# Side-chain substitutions in a minibinder against Cupin

The target was Cupin: MAKNQTRRDFFLTAPLAAAATLSLSEHTLFASTGATQATDAPAAGQFQLFTADTLQGYIKSLQAAPGNHQLSGSKTTPFTSVLTVETNKSAKEFEYHEHRDHIFQIIDGTTQYQLGGTPQNPRSTGPGEWLAPGSEGAKSVTLNKGDMLVIPRGMAHKRSTTASVTLLLISIQDVPPS

The starting minibinder was: GIDLSKLSEAELEELIEELEEFLREEVEKRSGDDPFAYYEYEFEIAGKDYLFAIATFQNADGSYRIYEFVPYV

The two are predicted to dock like this:
Amino acid sequence: MAKNQTRRDFFLTAPLAAAATLSLSEHTLFASTGATQATDAPAAGQFQLFTADTLQGYIKSLQAAPGNHQLSGSKTTPFTSVLTVETNKSAKEFEYHEHRDHIFQIIDGTTQYQLGGTPQNPRSTGPGEWLAPGSEGAKSVTLNKGDMLVIPRGMAHKRSTTASVTLLLISIQDVPPS
Amino acid sequence: GIDLSKLSEAELEELIEELEEFLREEVEKRSGDDPFAYYEYEFEIAGKDYLFAIATFQNADGSYRIYEFVPYV
């Protein structure tokens, strides 16, 4: 008997001229992958204020449902900021970026980073973007509430959280070439 | 560059199929710690290769958002 094939639809967010055909393709793309279109990006040229009460509300929601909450920016802006809560979660690959620095502020809990070393079997996903299954000689550091970690561009990094961590990640990045 | 608005329905289906494979093999399997990711991938459309930029934001549950999907050439 032939194997049943479930076709998945996708969403496409590319900025294009043919709205009707592309809108169908966008719907098809995102539905198939479970992906959602980007939302919550701030309007260009506007300031953003996150009051302490607002941030605590985000943290409370994230502690109930761990994940990432985008505060500002996207891949095409000079910086991004993300609130993150992780519980019992470890990255499986090292990452490093030739054009992106990370600044972590630990708000609560504890996490561990493996940093540096010589990436093993690295693969590029795009210009300056790298993943590796391992990094020889990487050093492990533990981050506790109140700690700040700066990971400069080019440094391999992998985060592992055994219990829980709440953190703010600010990243500084080159704007992609036009 | 390629103009996606001018693709035939068959060409668009071809792109979607190849993009599905890329997303399954690279994006869904991604297990790094930076929720923002940037990819470049070559897609064959009507016998020609086109390079696309793909930018994503990864959620904790394995779902993701696509911020950018644009051809270079």

Every structure and effect on binding described here is a computational prediction, presumably a reasonable guess, and none was measured.

## The loop at position 60 and the first helix

The first variant carried the binder substitution A60->Y, which was predicted to be harmful relative to the starting design, the initial reference. Alanine had rested against target G67 from a binder loop, whereas the tyrosine variant could not be placed reliably on the target. A glycine lets a neighbor come close to the backbone, so there may have been too little room for an aromatic ring.

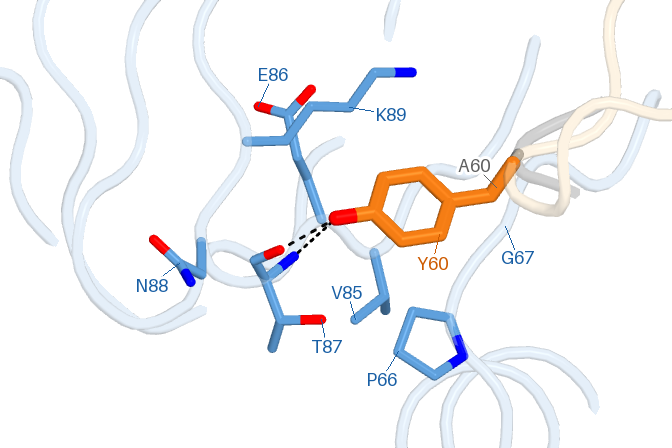
Binder A60->Y near target P66, G67 and K89, with the old side chain gray, the new one orange and target residues blue. Here and below, any dashes link polar atoms that lie close in one sampled model; a bond that most other predictions lack is treated as absent in the text.

Together, I16->T and A60->T were computed to be favorable, and this variant became the reference. Binder T60 kept the contact with target G67 and added a hydrogen bond to the backbone of target P66. In the binder's first helix, I16 had lacked a steady partner, and T16 only grazed target L29. The binder also shifted, and its D33 lost a hydrogen bond to the backbone of target R159. This comparison alone could not assign the gain to either threonine.

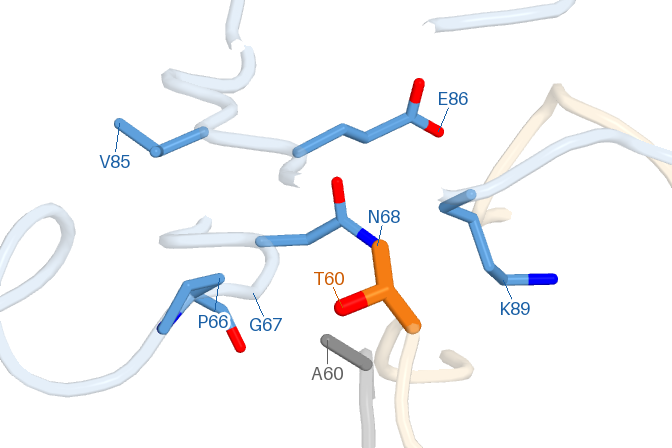
Binder A60->T beside target P66, G67 and N68.

The reversal T60->A was predicted to be harmless, with no clear benefit. Alanine gave up the bond to target P66 but, in a shifted pose, paired its backbone with target N68. Binder L19 and E20 came to rest on target T33, and L19 also reached target F30. Since the hydroxyl at position 60 seemed dispensable, the previous gain probably owed more to I16->T. The reference kept both threonines.

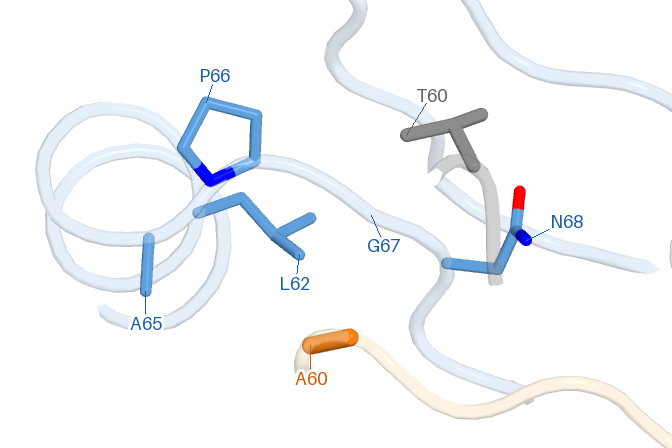
Binder T60->A near target P66, G67 and N68, with the old binder laid onto the new pose.

## The loop around position 30 and its flanking helix and strand

Combining E28->I, R30->V and E68->D was computed to be strongly unfavorable, and no dependable complex emerged. In the reference, binder loop residue R30 formed a salt bridge with target E95 and lay against target L131. Binder E28 had no steady partner, and binder E68, in the third strand, only brushed target K75. Valine has neither the charge nor the reach of arginine, which made R30->V the likeliest cause, although it was not isolated.

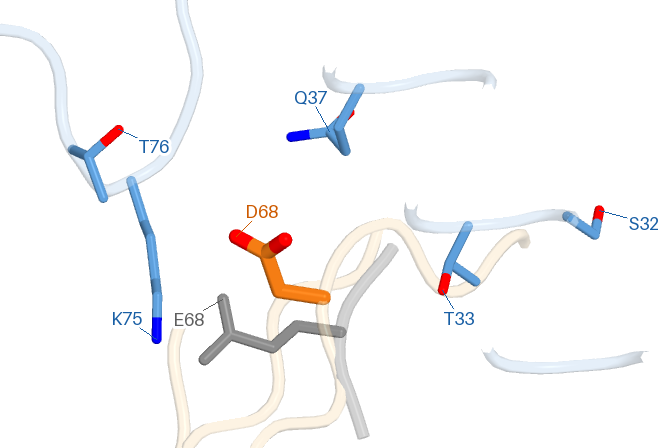
Binder E68->D near target Q37, K75 and T76.

The pair S31->W and E40->L was predicted to be very harmful. Binder S31 had sat against target K92, hydrogen-bonded to the backbone there. Binder E40, in the first strand, had paired its backbone with target T125 and touched target P127. The variant had no well-defined binding position. A bulky tryptophan could have prevented the close approach of the two loops, but the leucine might also have contributed.

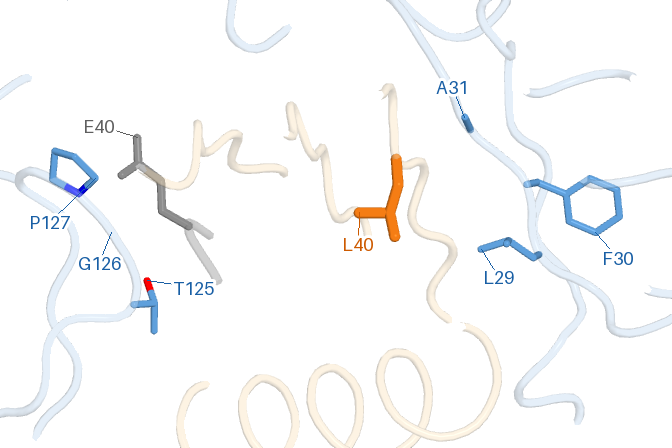
Binder E40->L near target T125, G126 and P127, with the variant laid onto the earlier design's pose.

In the first helix, T16->Y was computed to be highly unfavorable. Threonine had made only glancing contact with target L29, yet with tyrosine the arrangement of the complex became uncertain. The loss of so faint a contact did not explain the result; perhaps the position could not accommodate a large ring.

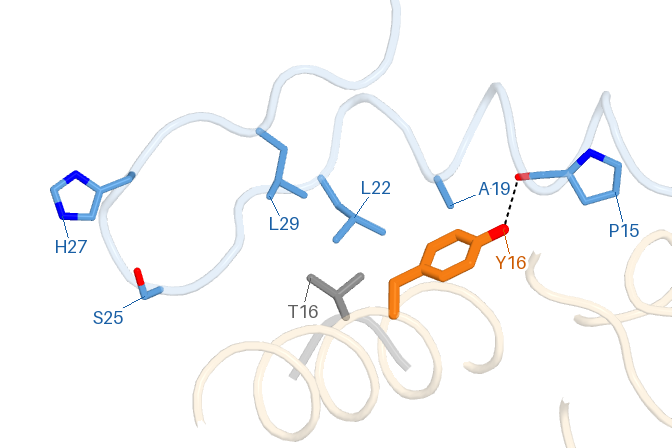
Binder T16->Y among target P15, L22 and L29.

F36->W, in the first strand, was predicted to be helpful and entered the reference. Phenylalanine had lain against target Q70, S74, T80, V82 and R100, and tryptophan kept all of these except V82. As the pose adjusted, binder Y38 gained hydrogen bonds to target R100 and Q173. The broad indole plausibly suited this largely polar patch, although the benefit may have come indirectly, through the repositioned tyrosine.

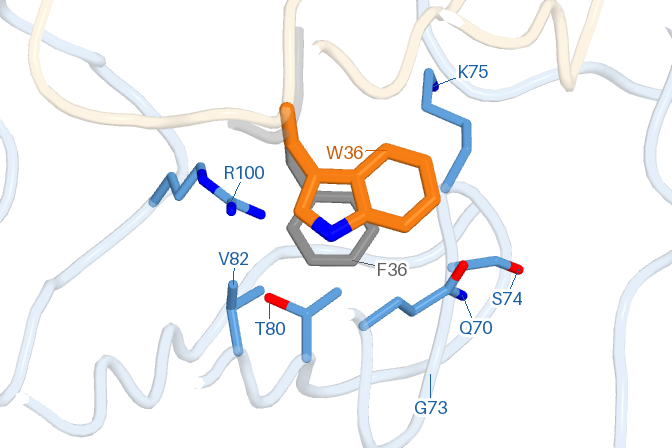
Binder F36->W among target Q70, S74, T80, V82 and R100.

A variant with S31->D, E40->V and R65->Q was computed to be favorable, and all three substitutions were carried forward. Binder D31 retained the backbone pairing with target K92 and added a salt bridge to target K89. Binder V40 preserved the backbone bond to target T125 and the packing against target P127, neither of which needs a charge. In the third strand, binder Q65 settled on target A38, which arginine had only skimmed. The salt bridge was an attractive explanation, as was valine's preference for strands, but the contributions could not be separated.

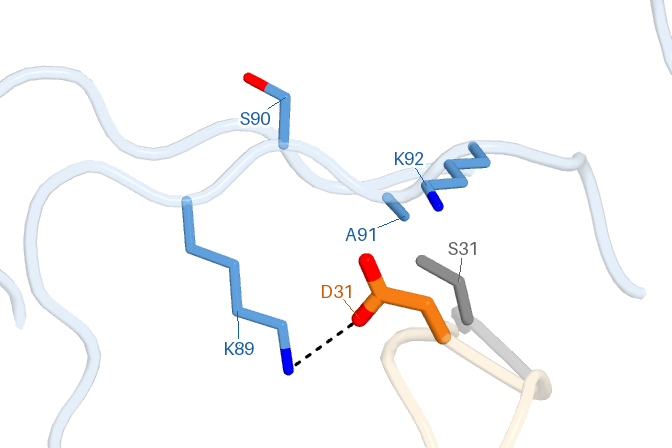
Binder S31->D beside target K89, S90, A91 and K92.

On its own, R30->N was predicted to be severely harmful. Asparagine is short and neutral, so it could not reproduce the salt bridge to target E95 and would probably struggle to reach target L131. No trustworthy pose was found. Like the earlier variant containing valine here, this one suggested that binder position 30 needed a long, positive side chain.

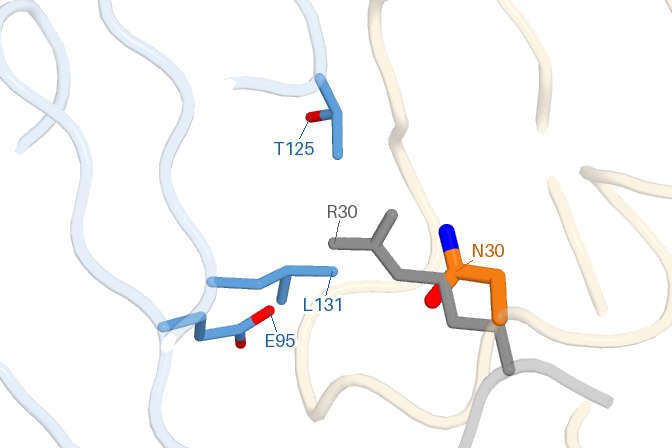
Binder R30->N near target E95, T125 and L131.

## The surface of the first helix

R24->F was computed to be neutral and was not retained. Neither side chain held a steady contact with the target, which probably explained why so large a chemical change mattered so little. Elsewhere, the backbone of binder D31 gained a hydrogen bond to target E93, while binder E68 lost a salt bridge with target K75.

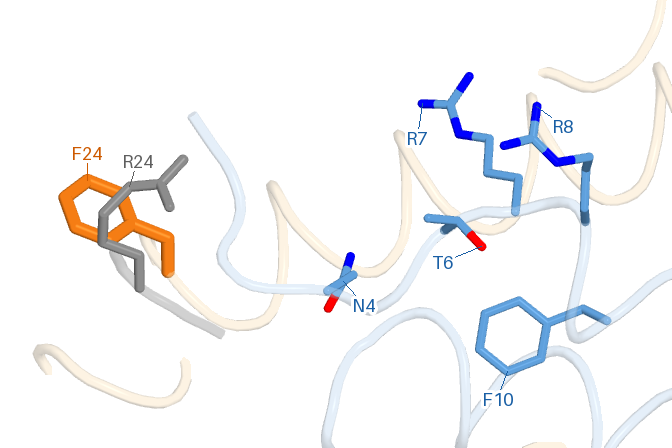
Binder R24->F near target R7, R8 and F10.

The prediction for L15->E was strongly unfavorable. Binder L15 had packed against target L29, and the glutamate variant found no convincing placement. A carboxylate is a poor partner for leucine and is costly to shield from water, so it may have disrupted this hydrophobic contact or the packing of the helix itself.

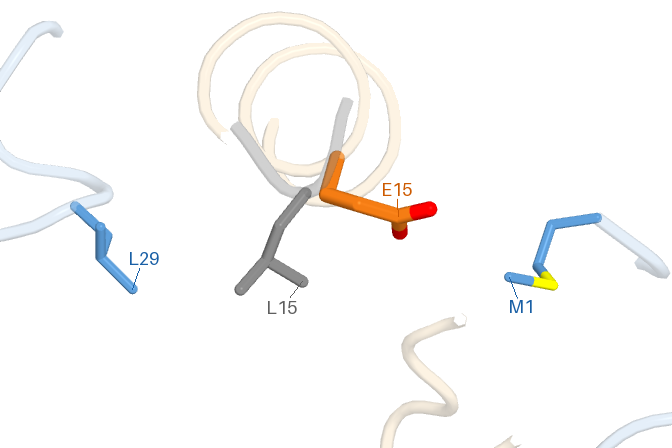
Binder L15->E near target M1 and L29.

## The strands and their neighboring loops

In the second strand, F57->L was predicted to be harmless but no improvement, so the reference kept phenylalanine. The ring had covered target N68, Q70 and V82, whereas leucine scarcely reached Q70. The binder moved, losing links to target A38 and K75. In exchange, the backbones of its D31 and D34 bonded to target E93 and E95, respectively, and its P35 met target L169. These gains may have offset the lost packing.

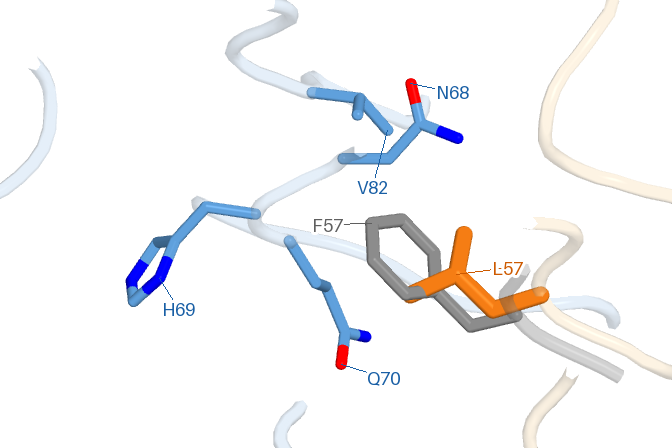
Binder F57->L beside target N68, Q70 and V82.

D31->E was computed to be very unfavorable. Glutamate kept the backbone pairing with target K92 but, despite carrying the same charge as aspartate, lost the salt bridge to target K89. The pose changed, separating binder L4 from target E26 and breaking the salt bridge between binder E68 and target K75. Serine had served here without a charge, so the extra length of glutamate seemed to matter beyond the lost bridge alone.

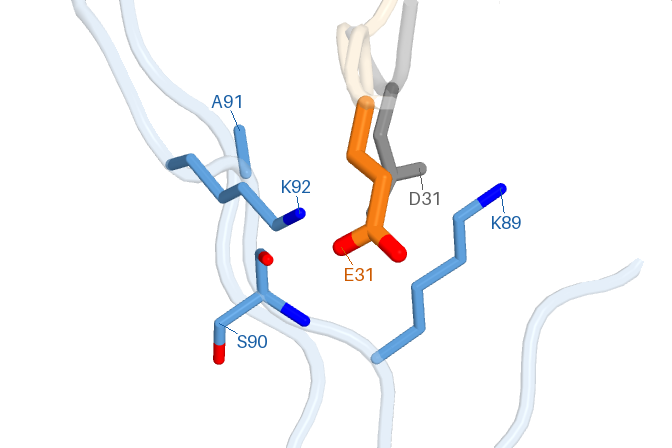
Binder D31->E beside target K89, A91 and K92.

Two substitutions in the first strand, Y38->Q and V40->T, were jointly predicted to be harmful. Both positions kept their backbone hydrogen bonds to target T125, but binder Q38 no longer lay against target E129, and binder T40 left target P127. The binder shifted as well, gaining contacts that included a salt bridge to target R8 while losing others with target L29, K92 and R123. Backbone bonding apparently needed support from aromatic or nonpolar packing, although neither substitution was tested alone.

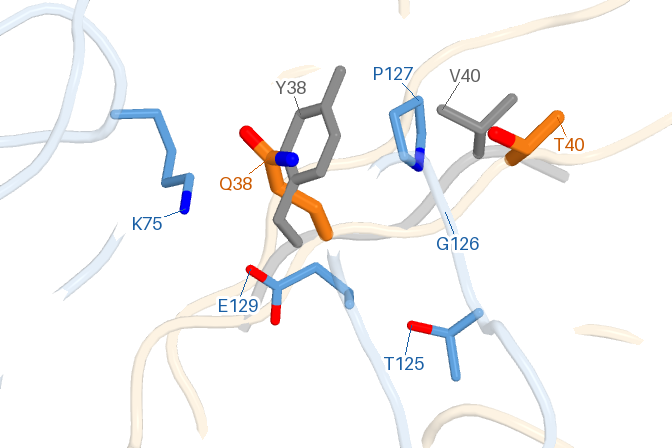
Binder Y38->Q and V40->T near target K75, T125, P127 and E129.

The combination of E20->K, T60->A and Y64->I was computed to be highly unfavorable, leaving the binding geometry unresolved. In the helix, binder E20 had formed a salt bridge with target R7, which lysine would be expected to repel. Binder T60 had touched target G67, but alanine there had been harmless in an earlier reference. Binder Y64, in the third strand, had no steady target partner, though it might have supported the fold. Charge reversal was thus a plausible but unproven cause.

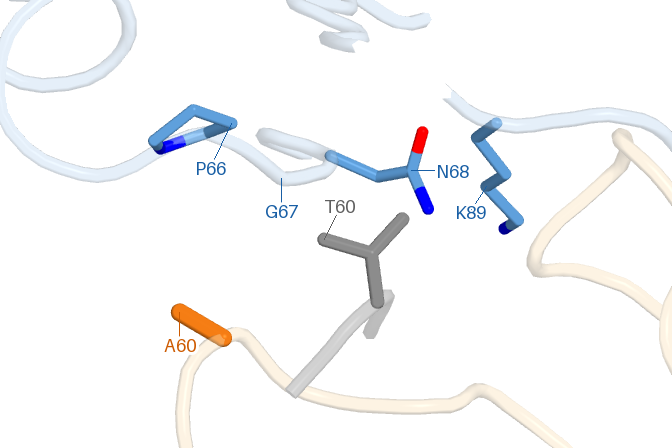
Binder T60->A near target P66, G67 and N68, with the variant laid onto the earlier design's pose.

Y67->R, in the third strand, was predicted to be helpful and gave a new reference. Arginine kept tyrosine's hydrogen bond to target Q70 while giving up its packing against target A38 and S74. In the shifted complex, binder E20 met target L24, the backbone of binder D31 bonded to target E93, and binder D33 bonded to the backbone of target R159. Contacts with target E26, L29 and R123 were lost. The local contacts did not explain the gain, but a flexible hydrogen-bond donor may have let the binder settle better elsewhere.

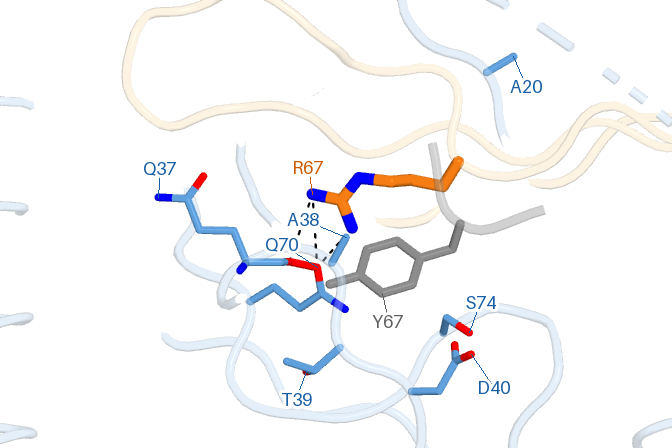
Binder Y67->R near target A38, D40, Q70 and S74.

## The interface as a whole

This last reference was the best design, computed to be far more favorable than the start, and its interface was predicted with confidence. It carried I16->T, S31->D, F36->W, E40->V, A60->T, R65->Q and Y67->R.

Its sequence was: GIDLSKLSEAELEELTEELEEFLREEVEKRDGDDPWAYYVYEFEIAGKDYLFAIATFQNTDGSYQIREFVPYV

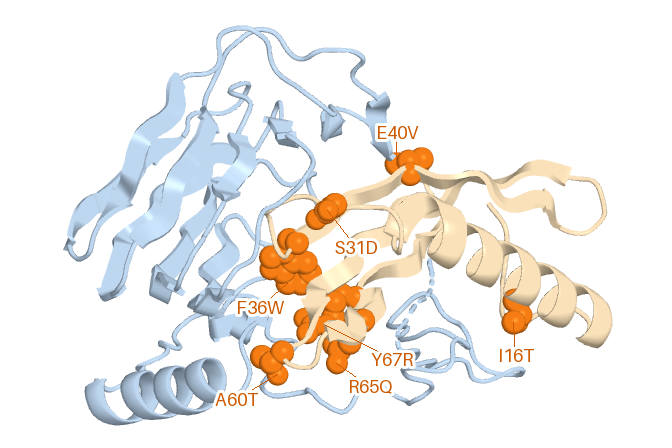
The final complex, with the target pale blue, the binder pale orange and side chains that differ from the start as orange spheres.

The predictions favored a binder anchored by a charged loop and the strand after it. In the loop, they favored long, positive R30 facing target E95 and short, acidic D31 beside target K92, although its bridge to target K89 was absent from the final complex. Binder D33 bonded to target H157 and R159, binder D34 to target R100 and H102, and binder P35 lay against target N68, V82 and L169; these three were never varied.

Along the strands, the preferred set was a large aromatic at binder position 36 against target Q70, S74 and T80, tyrosine at 38 reaching target R100 and Q173, valine at 40 against target P127, and arginine at 67 bonding to target Q70. The binder tolerated phenylalanine at 24, leucine at 57 and alanine at 60.

The predictions argued against shortening and neutralizing binder R30, lengthening D31, putting an acid in place of L15, or placing tyrosine at 16 or 60. On the weaker evidence of combined substitutions, they also disfavored trading the packing at binder positions 38 and 40 for more polar side chains, and reversing the charge at 20.